# An antibody Fv against a DUF2171 protein

The starting design is an antibody Fv that sits across several strands and a helical stretch of its target, a DUF2171 domain-containing protein from Actinomycetota.

Starting design: VH: QVELVQSGAEVKKPGESLKISCKGSGYTSDYYYMGWVRQAPGKGLEWMGEIFPANLDTEYSPSFQGQVTISADKSISTAYLQWSSLKASDTAMYYCARTLTYRRLPAYWGQGTLVTVSS VL: DIALTQPASVSGSPGQSITISCTGTSSDIGNYKYLSWYQQHPGKAPKLMIYEASKRVSGVSNRFSGSKSGNTASLTISGLQAEDEADYYCSSSSSTLGTIVFGGGTKLTVL

Target: MTADPVSWLMIEPGWIVVDKNGKRVGKVKEVLGEREADIWDGLTVSGDYVPAEDVAEIVEGRITLSR

Here is the predicted structure of the unmutated complex.
């Protein structure tokens, strides 16, 4: 059974980030946005900035990029 | 909860110096720009510039380059806007705004600091 | 010349719909990624209402909607209410200036 998608508001530091082919890119360090306004800006992943628009899927514990 | 609290209103004379502040709380990341916006009485909003507290890089709108200094002290989560010699035309409301880095979006604003410069 | 042009004023009666336009060059507004709308009541800080041309900020009434066509973005307020009387600003990020810009502002009067 595959994991259900979750909101960006559920993302926590330490979640695994993979590219579109499933290759590990790193782990979430910070989640950037305005939580009360529900405006997601992106993530920092092992020192690199990942814009929200580059994220294809969010499931608990894992984020899949569109690239 | 994000809060931006600005320093109080100022009444100054032309030629005096001034430094106003914007203290942020309710967030831990330095990955946001802090911007400054001027609004002269009865006029529109003007973007002045911004600072990235993580590395203290500043960017100024062309019309404000050399006219003001934007700075920050990230140890106390505070950004500053500073004049070395005020002019009557500096009379305005000044807002700070926490700006999302990728979206380039001033999403949360301080309450404003009224600066009045008159002889 | 990089500017976002808005009408100086618009007016409407309670219950009506009104639209405020924001027109710029393609470099200032053309992809709408950075296009946003702010509401400002007298004596208050601006409040972000719409971002990315049409995305409503959480908690903002669905009477406010954003749309786009060509180099013009539009803010539409339906079911106009007295408290909607305020100044409205569009904003975008100018790649030419490397900075954020605001439109000149539109005063909405509810008659």
């Amino acid at each position: 059974m595959t994991a259900d998608p979750v909101s960006w508001l559920m993302i926590e530091p330490g979640w695994i980030v993979v590219d579109k082919n499933g290759k590990r890119v790193g782990k979430v360090k910070e989640v950037l946005g305005e939580r009360e306004a529900d405006i997601w800006d992106g993530l920092t992943v092992s020192g690199d900035y990942v814009p929200a628009e580059d994220v294809a899927e969010i499931v608990e514990g894992r984020i899949t990029l569109s690239r | 909860q994000v809060e931006l609290v600005q320093s109080g209103a100022e009444v100054k004379k032309p030629g005096e110096s001034l430094k106003i502040s914007c203290k942020g709380s309710g967030y831990t990341s330095d990955y946001y720009y802090m911007g400054w916006v001027r609004q002269a009485p009865g006029k529109g909003l003007e973007w002045m510039g911004e600072i990235f507290p993580a590395n203290l890089d500043t960017e100024y709108s062309p019309s404000f380059q050399g006219q003001v200094t934007i700075s920050a002290d990230k140890s106390i989560s505070t950004a500053y806007l500073q004049w070395s010699s005020l002019k009557a035309s500096d009379t305005a409301m000044y807002y700070c705004a926490r700006t999302l880095t990728y979206r380039r979006l001033p999403a949360y604003w301080g309450q404003g600091t009224l600066v009045t410069v008159s002889s | 010349d990089i500017a976002l042009t808005q009408p100086a004023s618009v007016s409407g009666s309670p219950g009506q719909s009104i639209t405020i336009s924001c027109t710029g060059t393609s470099s200032d507004i053309g992809n709408y990624k950075y296009l946003s709308w702010y509401q400002q009541h007298p004596g208050k800080a601006p409040k972000l209402m719409i971002y990315e041309a049409s995305k409503r900020v959480s908690g903002v009434s669905n009477r406010f909607s954003g749309s786009k066509s060509g180099n013009t973005a539009s803010l539409t307020i339906s079911g106009l209410q007295a408290e909607d009387e305020a100044d409205y600003y569009c904003s975008s990020s100018s790649s030419t200036l490397g900075t954020i810009v605001f439109g000149g502002g539109t005063k909405l009067t509810v008659l």

Binder residues are marked HC (heavy chain) or LC (light chain) and numbered sequentially along each chain. CDR-H3 lies over target Glu34, Ile39 and Asp41 and reaches Tyr49 and Glu53. CDR-H1 covers target Leu32, while CDR-L2 meets target Ala37. All structures and effects on binding described here are computed, not measured.

Each candidate makes one or more swaps in the parent, the best design so far.

## The heavy-chain loops and neighboring light-chain contacts

HC Tyr32 touches target Leu32 and hydrogen-bonds to the Gly33 backbone, while HC Leu100 rests on target Gly33, Glu34, Ile39 and Asp41. Is HC p.Tyr32Phe/p.Leu100Ile better than the parent, worse, or tied?

Worse, by prediction. No reliable pose emerges, so the missing hydroxyl and the altered branching both remain possible causes.

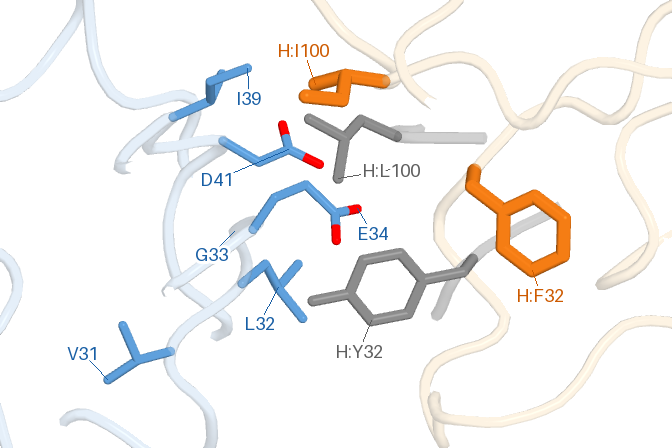
HC p.Tyr32Phe/p.Leu100Ile near target Leu32, Gly33 and Ile39, with old side chains gray, new ones orange and target residues blue. Each close-up shows one of several predicted models, with close polar atoms joined by dashes; the text follows the consensus of the predictions, so the two can differ.

HC Tyr31 lies against target Leu32, Thr44 and Tyr49. HC Tyr102 contacts target Tyr49, Pro51 and Glu53, hydrogen-bonding to Glu53 and, through its backbone, Asp41. How does HC p.Tyr31Ser/p.Tyr102Arg change binding?

It sharply erodes predicted binding. The new placement is uncertain, though removing both rings may strip away too much packing surface.

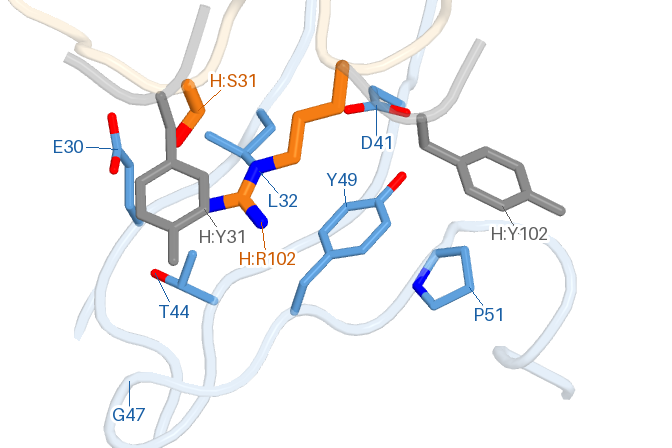
HC p.Tyr31Ser/p.Tyr102Arg near target Leu32, Thr44, Tyr49 and Pro51.

HC Arg103 leans on target Ile39 and hydrogen-bonds to Asp41 and the Trp40 backbone, while LC Val57 touches target Ala37. Would HC p.Arg103Lys/LC p.Val57Glu make the complex more or less stable?

Far less stable, as modelled, with no dependable pose. Lysine may not reproduce arginine's bonding geometry, and glutamate may be unwelcome on this acidic surface.

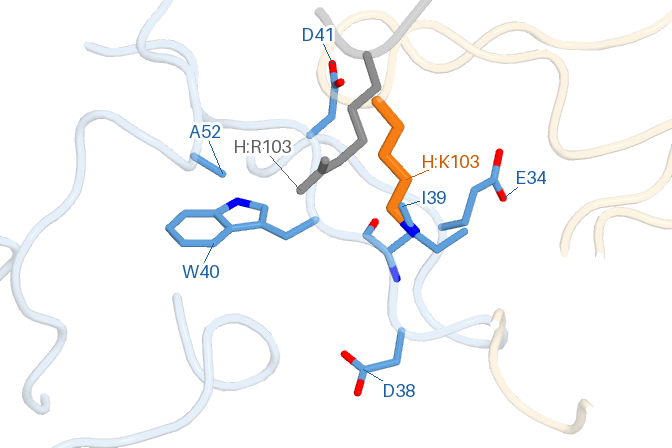
HC p.Arg103Lys laid onto the parent's pose, near target Ile39, Trp40 and Asp41.

Consider HC p.Tyr32Asp/p.Leu100Phe/LC p.Tyr51Phe, which alters the contacts with target Leu32, Gly33, Glu34, Ile39 and Asp41, including framework LC Tyr51's with Ile39. Does it raise, lower or preserve binding?

It greatly lowers computed binding. The contacts cannot be assigned, but extra negative charge or central crowding could be responsible.

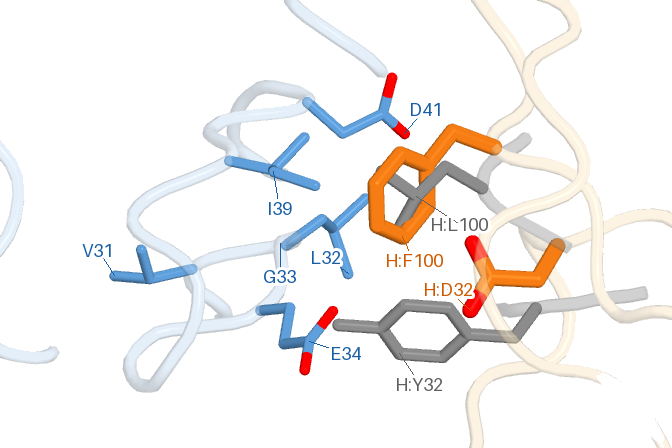
HC p.Tyr32Asp/p.Leu100Phe near target Leu32, Glu34 and Ile39.

HC Arg98 forms a salt bridge with target Glu34, and LC Val57 meets target Ala37. Would HC p.Arg98Tyr/LC p.Val57Tyr help or hurt?

It is predicted to hurt badly. No trustworthy pose results. Tyrosine cannot replace the salt bridge, a plausible cost, although the LC swap may also contribute.

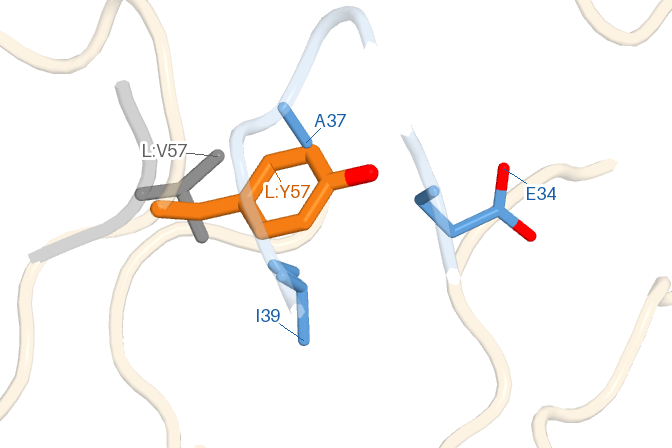
LC p.Val57Tyr laid onto the parent's pose, near target Ala37 and Ile39.

HC Tyr102 spreads its ring over target Tyr49, Pro51 and Glu53, and HC Ala107 touches target Glu34. Does HC p.Tyr102Gly/p.Ala107Val weaken or strengthen the grip?

It greatly strengthens the predicted grip, and this candidate becomes the parent. HC Gly102 keeps only the backbone bond to target Asp41. HC Val107 reaches target Glu34 and Ile39, and HC Arg98 and HC Tyr108 settle against that glutamate, although HC Tyr32 loses its contacts. Glycine may relax the loop while valine fills space, but their contributions cannot be separated.

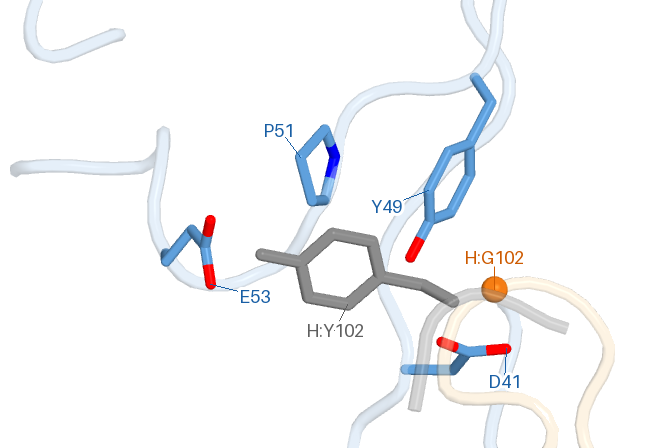
HC p.Tyr102Gly near target Asp41, Tyr49, Pro51 and Glu53.

## Around target Leu32, Asp41 and Tyr49

HC Thr101 hydrogen-bonds to target Asp41 through its backbone. Is HC p.Thr101Arg better, worse or a tie?

Better, by prediction, and the swap is carried forward. HC Arg101 keeps that bond and lies against target Tyr49. HC Gly102 gains a backbone bond to the same tyrosine and HC Tyr32 regains its contacts, while some packing elsewhere is lost. A long side chain with a flat, positive tip may suit an aromatic neighbor in acidic surroundings.

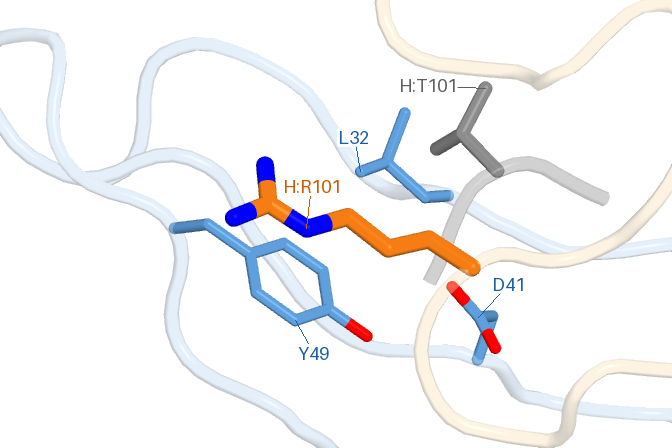
HC p.Thr101Arg near target Leu32, Asp41 and Tyr49.

How does binding change with HC p.Tyr32Ser, which removes the side chain touching target Leu32 and bonding to the Gly33 backbone?

Modelled binding erodes severely. Serine only grazes target Glu34, and HC Gly102 loses its bond to target Tyr49. Since an earlier improvement came despite losing HC Tyr32's contacts, the ring may also matter as support for the binder's loops.

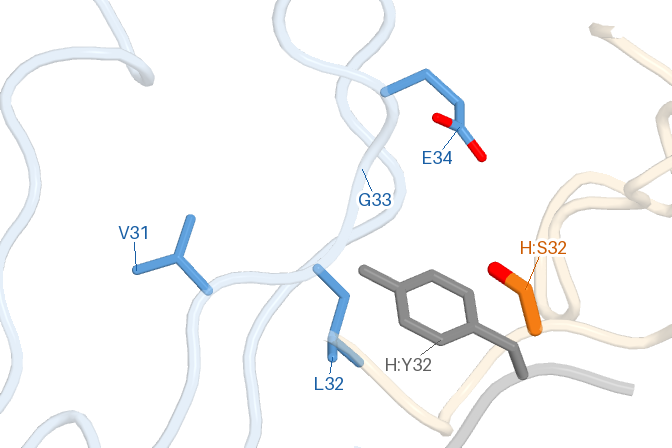
HC p.Tyr32Ser near target Leu32, Gly33 and Glu34.

HC Ser29 hydrogen-bonds to target Glu30, HC Leu100 covers target Glu34, Ile39 and Asp41, and HC Arg103 holds target Ile39 through Asp41. Would HC p.Ser29Thr/p.Leu100Phe/p.Arg103Gly give a more or less stable complex?

A much less stable one is predicted. HC Thr29 touches target Leu32 instead, HC Phe100 occupies leucine's patch, and HC Gly103 makes no lasting contact. The HC Arg98 salt bridge also disappears. Losing the hold of these arginines probably matters, though no swap is isolated.

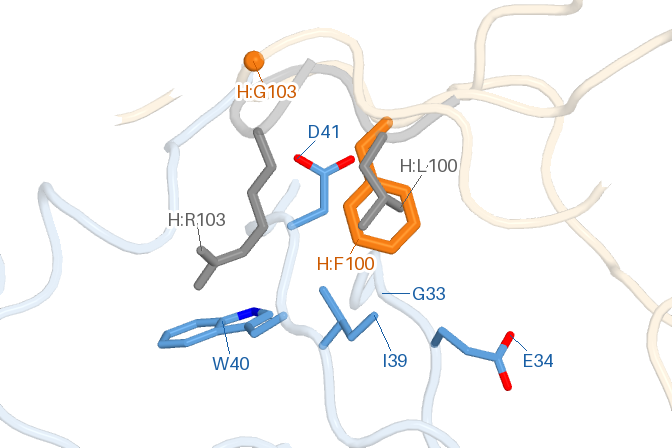
HC p.Leu100Phe/p.Arg103Gly near target Glu34, Ile39, Trp40 and Asp41.

Take HC p.Arg103Pro/LC p.Leu97Lys/p.Gly98Arg, which replaces the arginine on target Ile39 through Asp41 and CDR-L3 residues with no settled contact. Does it raise, lower or preserve binding?

It lowers expected binding steeply. HC Pro103 merely brushes target Asp41, and the new LC charges find no steady partner. Proline lacks both arginine's reach and a backbone NH, which likely costs the hold on this strand.

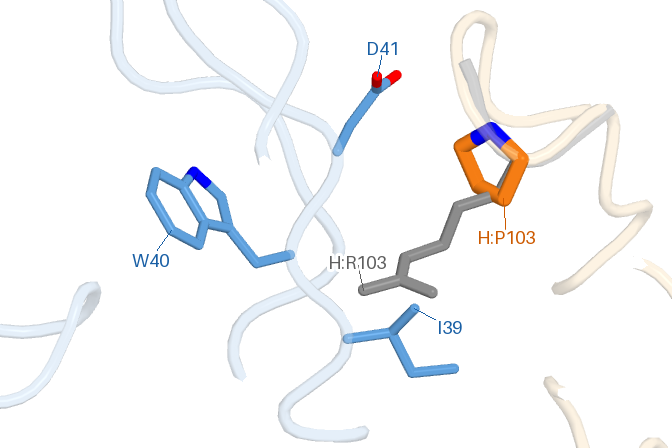
HC p.Arg103Pro near target Ile39, Trp40 and Asp41.

HC Arg101 and HC Gly102 both engage target Asp41 and Tyr49. Would restoring the starting residues with HC p.Arg101Thr/p.Gly102Tyr help or hurt?

It hurts greatly in the prediction. HC Thr101 adds a side-chain bond to target Asp41 and HC Tyr102 recovers target Pro51 and Glu53, but HC Tyr32 disengages. The loop's fit may matter more than these extra contacts.

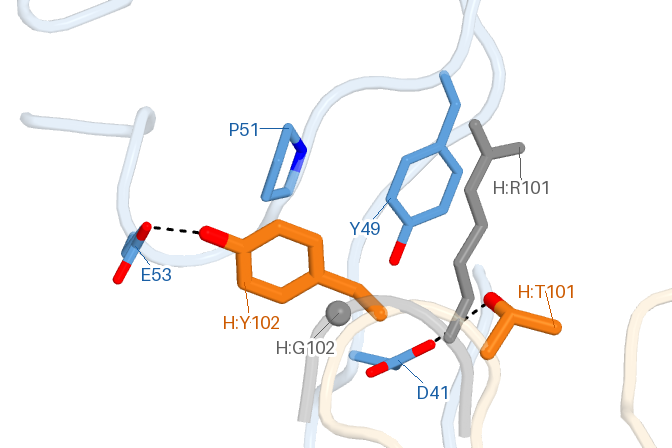
HC p.Arg101Thr/p.Gly102Tyr near target Asp41, Tyr49, Pro51 and Glu53.

HC Tyr31 touches target Leu32, Thr44 and Tyr49 and bonds to the Gly47 backbone, while HC Arg101 meets target Asp41 and Tyr49. Does HC p.Tyr31Trp/p.Arg101Trp loosen or tighten the grip?

Neither: the computed grip is essentially unchanged, and the parent stays. The tryptophans preserve the packing at their positions, although bonds to target Gly47, Gly33 and Tyr49 go. Their broad, flat rings may compensate.

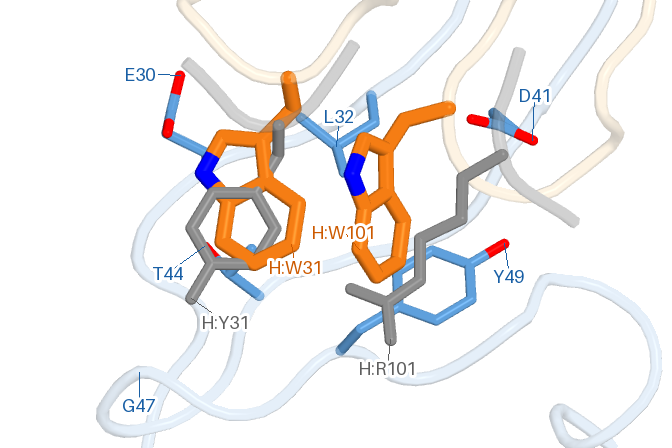
HC p.Tyr31Trp/p.Arg101Trp near target Leu32, Thr44 and Tyr49.

HC Arg98 pairs with target Glu34, HC Tyr108 rests against it, and HC Gly102 bonds to target Asp41 and Tyr49. Does HC p.Arg98Asn/p.Gly102Arg/p.Tyr108Lys come out better, worse or level?

Far worse, as computed. HC Lys108 forms salt bridges with target Glu34 and Glu36, but HC Asn98 has no stable contact, and HC Arg102 engages target Tyr49 while giving up Asp41. The new charge pairs apparently cannot replace the original anchors.

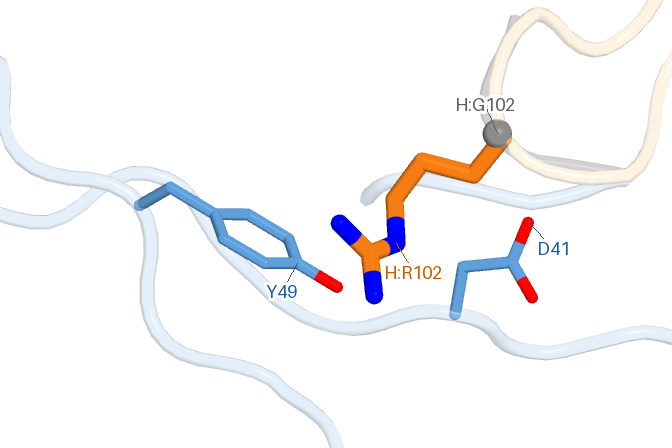
HC p.Gly102Arg near target Asp41 and Tyr49, with the parent laid onto the new pose.

What does HC p.Arg103Gly alone do to binding, given arginine's contacts with target Ile39, Trp40 and Asp41?

It erodes predicted binding drastically. Glycine keeps none of those contacts, and nothing is lost elsewhere, which points to HC Arg103 itself as an anchor.

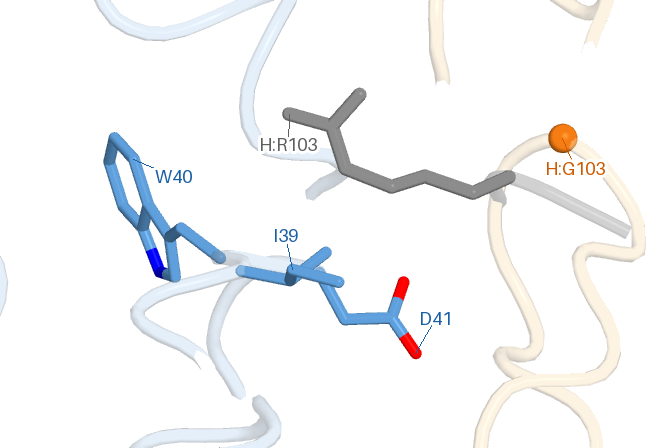
HC p.Arg103Gly near target Ile39, Trp40 and Asp41.

## CDR-L2, CDR-H2 and the CDR-H3 tip

LC Val57 and LC Ser58 touch target Ala37, the serine through a backbone-to-backbone bond as well, while LC Thr99 has no regular contact. Would LC p.Val57Pro/p.Ser58Asp/p.Thr99Val leave the complex more or less stable?

More stable, by prediction, and all three swaps enter the parent. LC Pro57 shifts onto target Ile39. LC Asp58 keeps serine's contacts and adds target Asp38 despite their like charges, while LC Val99 stays unengaged. Proline may stiffen the loop against a hydrophobic patch, but the gain belongs to the swaps together.

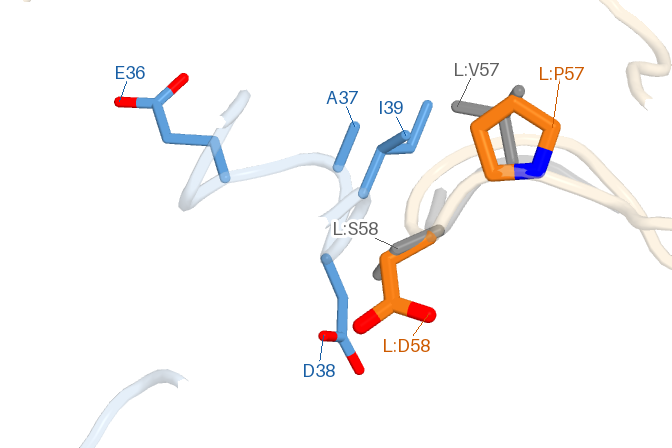
LC p.Val57Pro/p.Ser58Asp near target Ala37, Asp38 and Ile39.

HC Arg101 and HC Gly102 hold target Asp41 and Tyr49, and LC Pro57 sits on target Ile39. Does HC p.Arg101Asn/p.Gly102Tyr/LC p.Pro57Val raise, lower or preserve binding?

It lowers modelled binding by a wide margin. HC Asn101 still meets target Asp41 and Tyr49, and LC Val57 touches target Ala37 and Ile39. HC Tyr102 reaches target Pro51 and Glu53 but loses the backbone bond to Asp41, again suggesting that bulk here disturbs the loop, though the other swaps may share the cost.

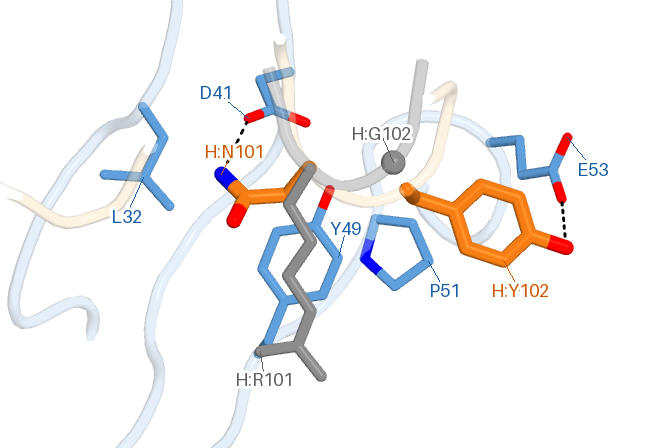
HC p.Arg101Asn/p.Gly102Tyr near target Asp41, Tyr49, Pro51 and Glu53.

HC Ala54, in CDR-H2, makes no consistent target contact. Would HC p.Ala54Arg help or hurt?

It is expected to hurt. Arginine gains a salt bridge with target Glu30, but HC Asp30 now lies near that same acid, and HC Tyr31, HC Tyr32 and HC Arg103 all lose some contact. The new pairing may pull the binder out of position.

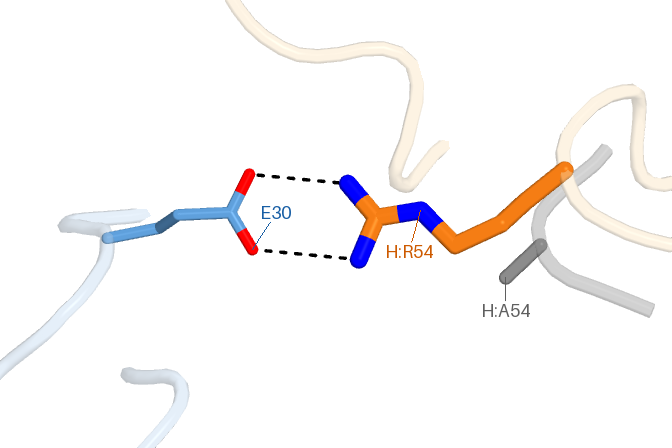
HC p.Ala54Arg near target Glu30.

HC Arg101 lies on target Tyr49, with its backbone bonded to target Asp41. Does HC p.Arg101Leu weaken or strengthen the grip?

It greatly weakens the predicted grip. Leucine keeps those contacts while HC Tyr32 disengages, but that also happens in the tied tryptophan candidate, so contacts do not explain the drop. The site may prefer the flat groups of arginine and tryptophan.

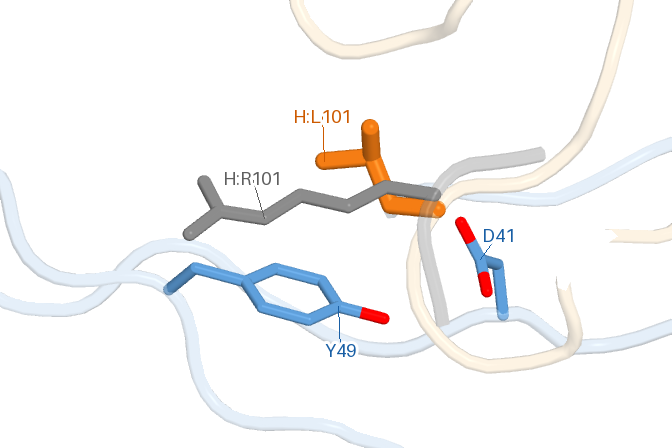
HC p.Arg101Leu near target Asp41 and Tyr49.

## The whole interface

The best design carries HC p.Thr101Arg/p.Tyr102Gly/p.Ala107Val and LC p.Val57Pro/p.Ser58Asp/p.Thr99Val. It is predicted to bind far better than the start, with a confidently modelled interface.

Final design: VH: QVELVQSGAEVKKPGESLKISCKGSGYTSDYYYMGWVRQAPGKGLEWMGEIFPANLDTEYSPSFQGQVTISADKSISTAYLQWSSLKASDTAMYYCARTLRGRRLPVYWGQGTLVTVSS VL: DIALTQPASVSGSPGQSITISCTGTSSDIGNYKYLSWYQQHPGKAPKLMIYEASKRPDGVSNRFSGSKSGNTASLTISGLQAEDEADYYCSSSSSTLGVIVFGGGTKLTVL

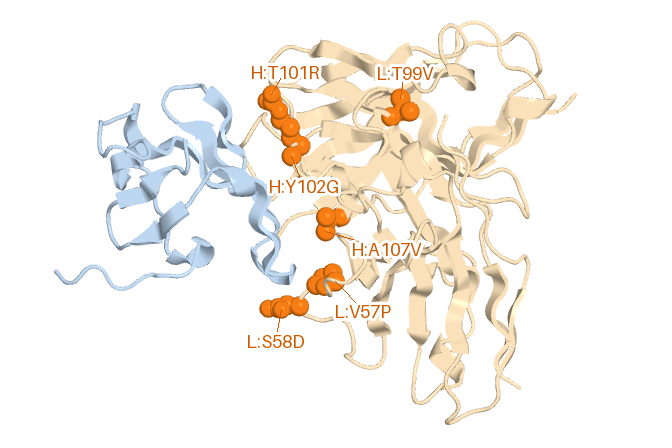
The final complex, with the target pale blue, the binder pale orange and side chains that differ from the start as orange spheres.

The predictions favor a CDR-H3 that holds this acidic surface with well-placed arginines and backbone hydrogen bonds. The clearest case is HC Arg103 along target Ile39 through Asp41. Support for HC Arg98 at target Glu34, and for flexible HC Gly102, comes only from combined swaps. Beside target Tyr49, HC position 101 favors arginine, with tryptophan tolerated alongside HC Trp31.

Around this core, the predictions favor aromatic rings at HC positions 31 and 32 over target Leu32, and hydrophobic cover for target Ile39 from HC Leu100, HC Leu105, LC Tyr51 and LC Pro57. HC Val107 and LC Asp58 belong to favorable combinations. The predictions argue against shrinking HC Tyr32, replacing HC Arg103, putting leucine at HC position 101 or bulk at HC position 102, and adding peripheral salt bridges at the expense of the central contacts.